Tuning an antibody against a DUF3168 protein from Nisaea

The starting design was an antibody Fv, a pair of heavy and light variable domains, modelled against a DUF3168 domain-containing protein from Nisaea. It sat across two helical stretches of the target and the loop that follows the first. All structures and binding effects described here, however believable, were computed and not measured.

The target sequence, possibly one domain of the protein: MAEPSLAVWDAVYGLLKAGMACGVYDEVPEGAAMPYVVMSRLDATDADSHRTRRGEYFIYLSVWSSAAGQFEVLGLIGQIDAAVHATRPQLATGRAVSCRVTRKSAVSEPDGRTYQGQVTIRCIAEH

The starting antibody: VH: QVQLLQSGAELVRPGSSVKISCKASGYTFTDYNMHWVKQRPGQGLEWIGQIYPDEGITHYNGNFRDKATLTADKSSSTAYMHLSSLTSEDSAVYFCARRHPDFGGALYWGQGTLVTVSA VL: DIQMTQSPASLSVSVGETVTITCRASENIFNFLIWYQQKQGKSPQLLVYAASKLADGVPSRFSGSGSGTQYSLKINSLQSEDFGSYYCQHAFGLVLTFGAGTKLEIK

Antibody residues carry the prefix H: or L: for the heavy or light chain, and are numbered sequentially along each chain, without a standard antibody scheme. Residues with no prefix belong to the target.

In CDR-H2, H:Y52, H:I57 and H:H59 covered the helical patch formed by G14, L15, K17 and A18. From CDR-H3, H:R99 hydrogen-bonded to the backbone of K17, M20 and A21. The light chain supplied mostly hydrophobic contacts: L:N28, L:F30 and L:F92 lay along the helical stretch from F71 to Q79, L:F32 met A21, C22 and P35, and L:L94 rested against G19, A82 and A83. Each variant was compared with the working design, meaning the best one up to that point.

The first mutation, E to S at position H:55 in CDR-H2, was predicted to bind much more weakly. The glutamate had only grazed D10 and G14, and the serine variant could not be placed reliably on the target. Removing an acid from beside an aspartate might have seemed harmless, and the contacts did not explain the loss.

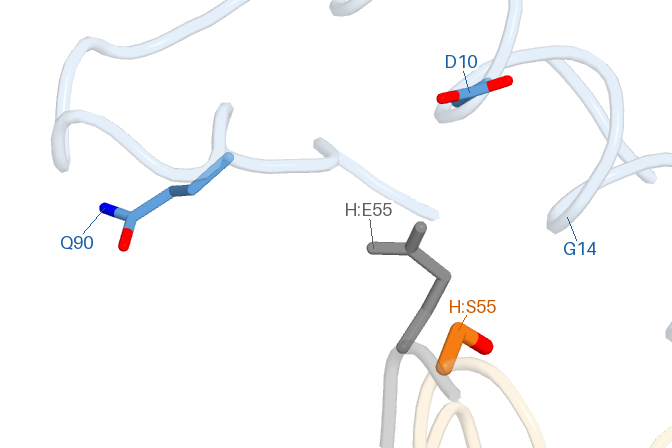
E to S at H:55 near target residues D10 and G14, with the old side chain in gray, the new one in orange and the target's residues in blue. Here and below, any dashes link polar atoms that lie close in one sampled model; the text goes by what most predictions agree on, which may be fewer bonds.

With H to V at position H:59, also in CDR-H2, the antibody was predicted to bind far more weakly. The histidine had rested against A18, while the variant had no dependable binding orientation. Valine is shorter and branches close to the backbone, so it may have been unable to cover the alanine as the flat ring did.

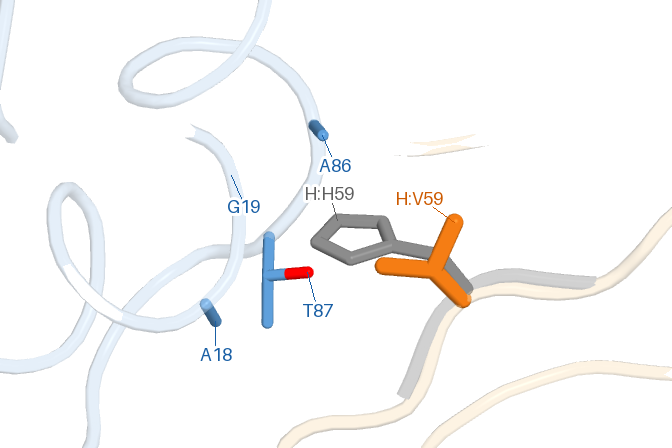
H to V at H:59, laid onto the earlier design's pose, with target residues A18, G19, A86 and T87.

H to Q at position H:59 gave a variant predicted to bind more weakly. Again no trustworthy placement emerged to compare with the histidine's contact at A18. Glutamine retains much of histidine's reach and polarity, which could be why it cost less than valine, but it too lacks the ring.

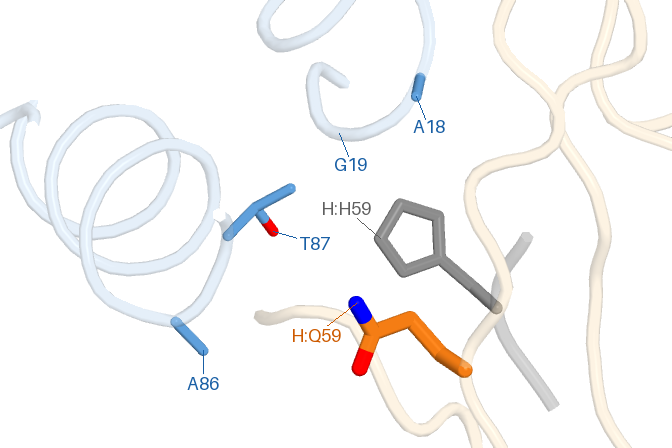
H to Q at H:59, with target residues A18, G19, A86 and T87.

Next came D to N at position H:102 in CDR-H3, and this variant was predicted to bind more tightly. The aspartate had brushed A21 and C22, and the asparagine extended that light contact to G23 and Y25. The swap keeps the shape while removing a charge and adding a hydrogen-bond donor, which plausibly suits an uncharged stretch of loop with backbone carbonyls on offer. It became the working design.

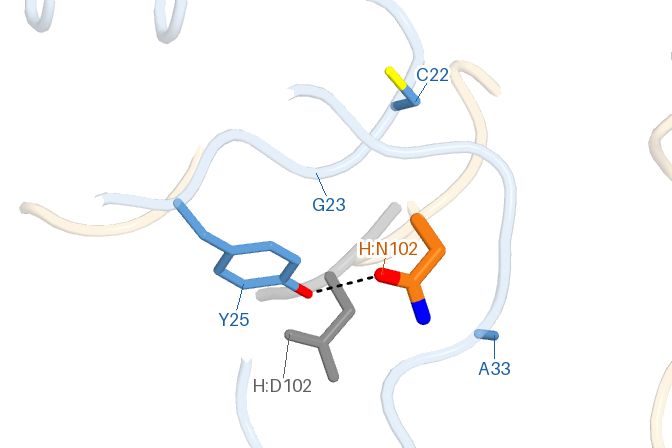
D to N at H:102, with target residues C22, G23, Y25 and A33.

One residue along, F to D at position H:103 was predicted to bind much more weakly. The phenylalanine had formed a backbone-to-backbone hydrogen bond with A21, and the variant had no convincing pose. Aspartate has the same backbone groups, so the side chain evidently mattered. The ring may help hold CDR-H3 in shape, or a charge may be unwelcome beside this nonpolar part of the target.

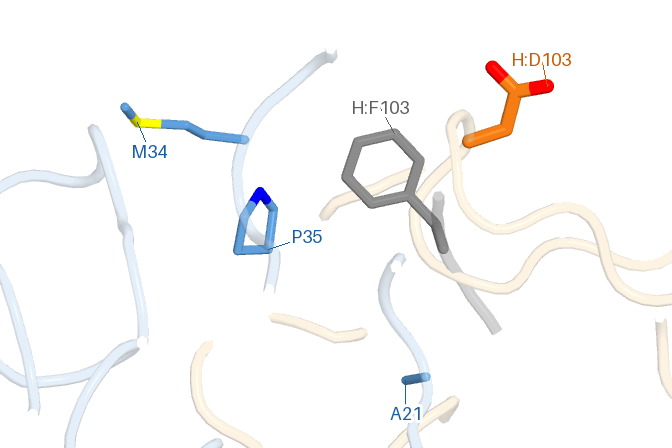
F to D at H:103, laid onto the earlier design's pose, with target residues A21, M34 and P35.

In CDR-L1, F to K at position L:30 was predicted to bind far more weakly. The phenylalanine had lain against F71 and G75, whereas the lysine variant found no reliable fit. A glycine in a helix leaves a shallow surface that a ring can cover, and a flexible, charged chain was probably a poor substitute.

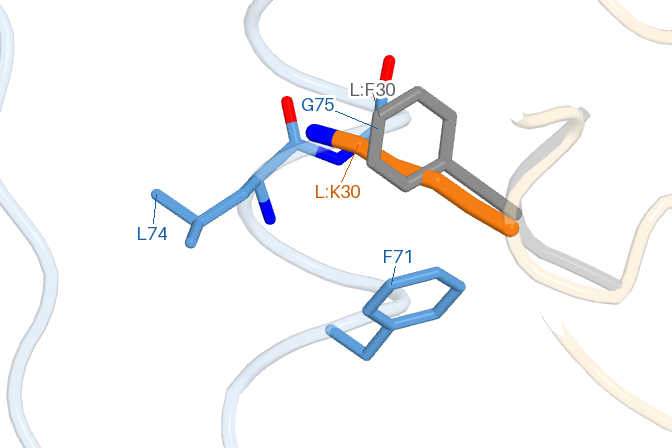
F to K at L:30, laid onto the earlier design's pose, with target residues F71, L74 and G75.

Back in CDR-H3, N to Y at position H:102 produced a variant predicted to bind much more weakly. The asparagine had lightly touched A21, C22, G23 and Y25, and with tyrosine the complex was too uncertain to interpret. The larger side chain may not have fitted comfortably against the loop.

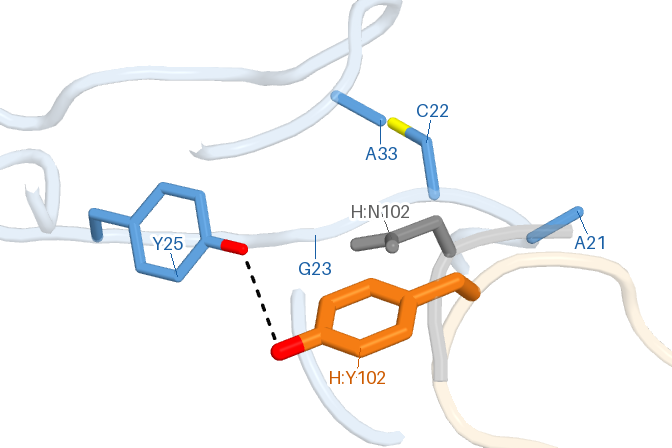
N to Y at H:102, with target residues A21, C22, G23, Y25 and A33.

The variant carrying E to K at position H:55 was predicted to bind more tightly. Where glutamate had only skimmed D10 and G14, lysine lay against D10 and formed a salt bridge with it. Nearby, H:I57 gained a contact with T87. Since serine had also removed the negative charge and fared poorly, the benefit probably came from a long, positive side chain reaching the aspartate. The working design now carried both H:K55 and H:N102.

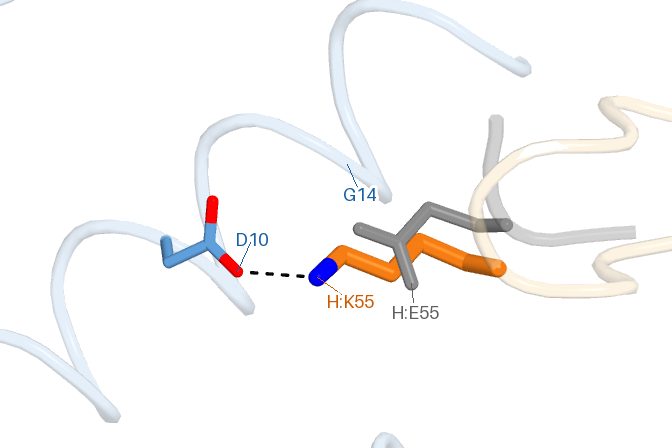
E to K at H:55, with target residues D10 and G14.

F to V at position L:92, in CDR-L3, was predicted to bind far more weakly. The phenylalanine had spanned G75 and Q79, a helical turn apart, and the valine variant had no well-defined placement. Being hydrophobic was apparently not enough, as valine probably lacked the reach and surface to cover that span.

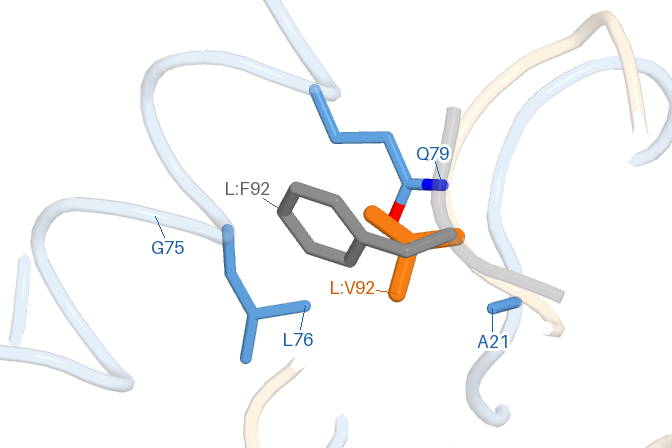
F to V at L:92, laid onto the earlier design's pose, with target residues A21, G75, L76 and Q79.

For F to E at position H:103, the antibody was again predicted to bind much more weakly. The backbone bond to A21 disappeared, the glutamate made no consistent contact, and the antibody shifted on the target. H:D31 picked up a backbone hydrogen bond to K17, H:Q50 came against A18 and L:N31 met F71. However, H:N33 lost its hydrogen bond to the A18 backbone, H:Y52 left A18 and H:I57 left G14. With aspartate also unfavorable, an acid here seemed to unsettle the wider interface.

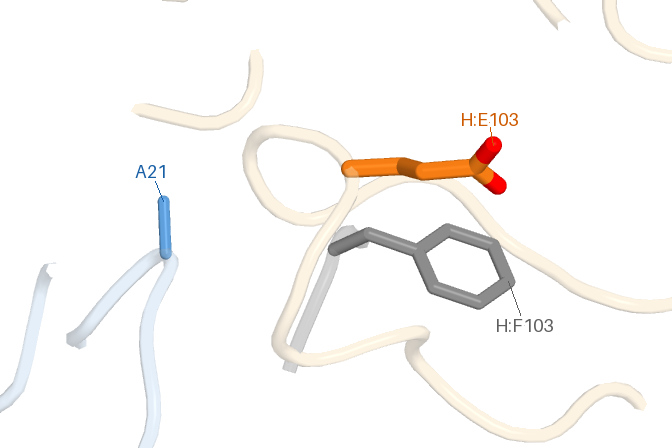
F to E at H:103, with target residue A21.

R to Y at position H:99, in CDR-H3, was predicted to bind far more weakly. In the working design the arginine hydrogen-bonded to the backbone of A18 and M20, and the tyrosine variant yielded no credible complex. Carbonyls tend to be exposed where a helix ends, and arginine can donate to several at once. Tyrosine's lone hydroxyl probably could not take over that role.

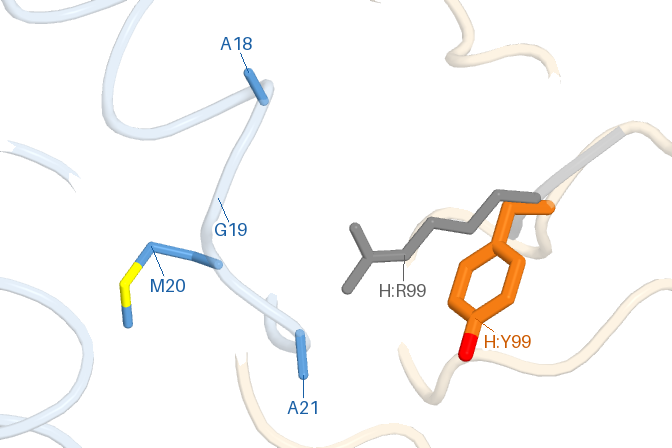
R to Y at H:99, laid onto the earlier design's pose, with target residues A18, G19, M20 and A21.

In the same CDR, P to V at position H:101 left the antibody predicted to bind much more weakly. The proline had made only glancing contact with K17 and the run from M20 to G23, and the variant could not be positioned with confidence. Such light contacts hardly explained the drop, though proline's rigid backbone may have kept its neighbors facing the target.

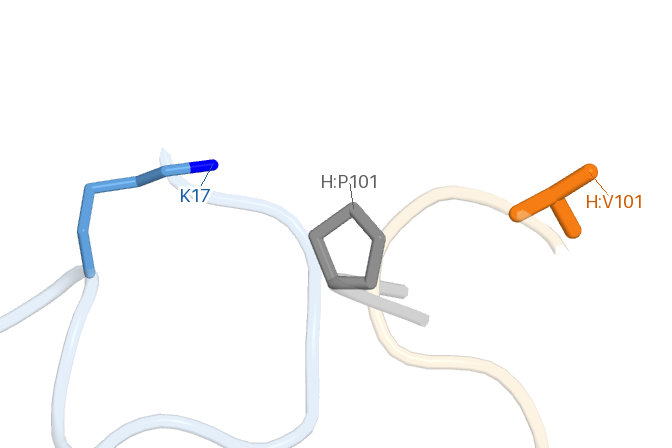
P to V at H:101, laid onto the earlier design's pose, with target residue K17.

N to Y at position H:102 was then tried with H:K55 present, and was once more predicted to bind far more weakly. In this working design, the asparagine hydrogen-bonded to the backbone of G23. Tyrosine lost that bond and only brushed A21, C22, G23, Y25 and P35, while H:I57 lost its contact with T87. A small, well-placed amide appeared to be worth more than a large ring in loose contact.

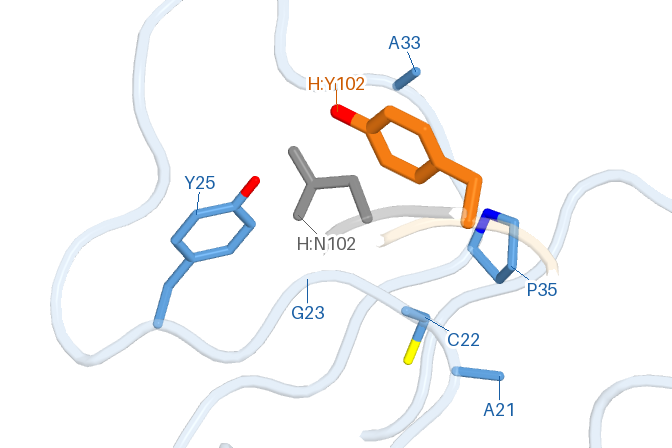
N to Y at H:102, with target residues A21, C22, G23, Y25, A33 and P35.

The variant with F to H at position L:30 was predicted to bind much more weakly. Phenylalanine now contacted F71, E72 and G75, and histidine kept F71 and G75 but dropped E72. That was a modest change in contacts for so large an effect. Together with the lysine result, it suggested that the site needs a broad, nonpolar ring.

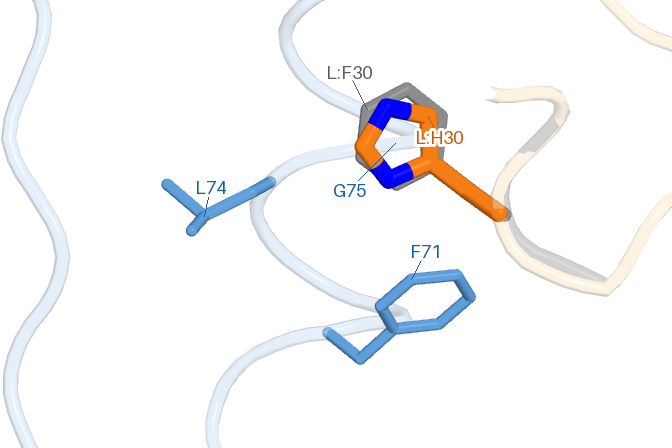
F to H at L:30, with the old binder laid onto the new pose, beside target residues F71, L74 and G75.

With F to Y at position H:103, the antibody was predicted to bind about as tightly as before. Tyrosine preserved the backbone bond to A21, although H:R99 lost its hydrogen bond to the A18 backbone. Unlike the acids, it kept an uncharged aromatic ring, which seemed to be what this position needed. The working design retained phenylalanine.

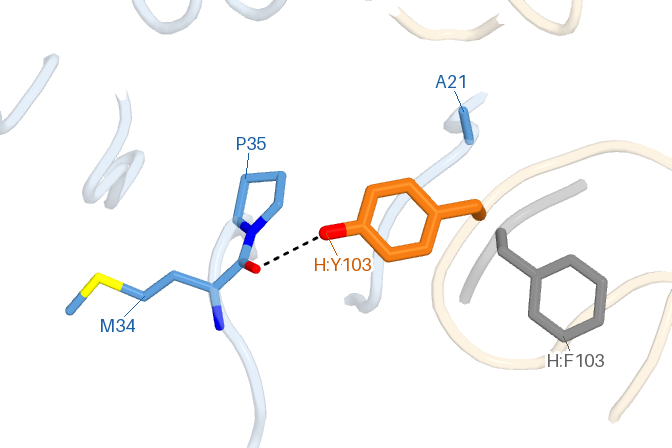
F to Y at H:103, with target residues A21, M34 and P35.

Y to F at position H:52, in CDR-H2, left predicted binding essentially unchanged. Both rings lay against G14, K17 and A18, suggesting that the ring made the useful contact and the hydroxyl added little. The tyrosine stayed.

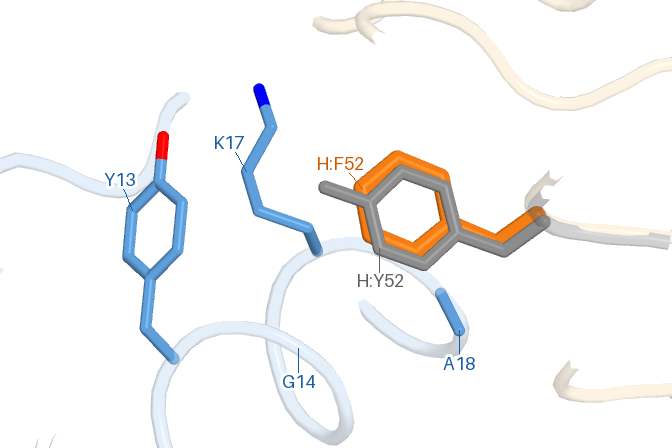
Y to F at H:52, with target residues Y13, G14, K17 and A18.

The best design overall therefore carried two mutations, D to N at position H:102 and E to K at position H:55. It was predicted to bind much more tightly than the starting antibody, with moderate confidence in the modelled interface.

The final antibody: VH: QVQLLQSGAELVRPGSSVKISCKASGYTFTDYNMHWVKQRPGQGLEWIGQIYPDKGITHYNGNFRDKATLTADKSSSTAYMHLSSLTSEDSAVYFCARRHPNFGGALYWGQGTLVTVSA VL: DIQMTQSPASLSVSVGETVTITCRASENIFNFLIWYQQKQGKSPQLLVYAASKLADGVPSRFSGSGSGTQYSLKINSLQSEDFGSYYCQHAFGLVLTFGAGTKLEIK

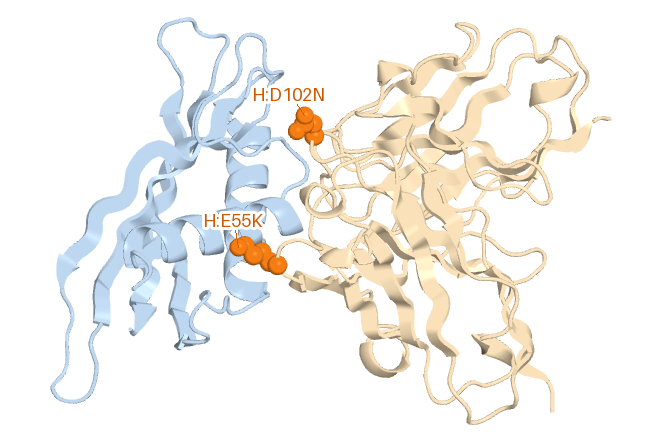
The whole final complex, with the target in pale blue, the antibody in pale orange and the side chains changed from the start, H:K55 and H:N102, as orange spheres.

For this target, the predictions favor a binder that hydrogen-bonds to the backbone from A18 to G23 and covers the neighboring helices with rings. The backbone bonds came from arginine at H:99, a small neutral amide at H:102 and the main chain of H:103, where either phenylalanine or tyrosine served. H:N33 and H:Q50 also bonded to the A18 backbone, though neither was varied. Proline was preferred at H:101, and lysine at H:55, within reach of D10.

On the helices, the predictions favor tyrosine or phenylalanine at H:52, histidine at H:59, and phenylalanine at both L:30 and L:92, on either side of G75. H:I57, L:F32 and L:L94 added hydrophobic contacts whose importance went untested. The choices to avoid, by the same predictions, are acids at H:102 or H:103, tyrosine at H:99 or H:102, serine at H:55, valine at H:101, and smaller or more polar replacements for the rings at H:59, L:30 and L:92.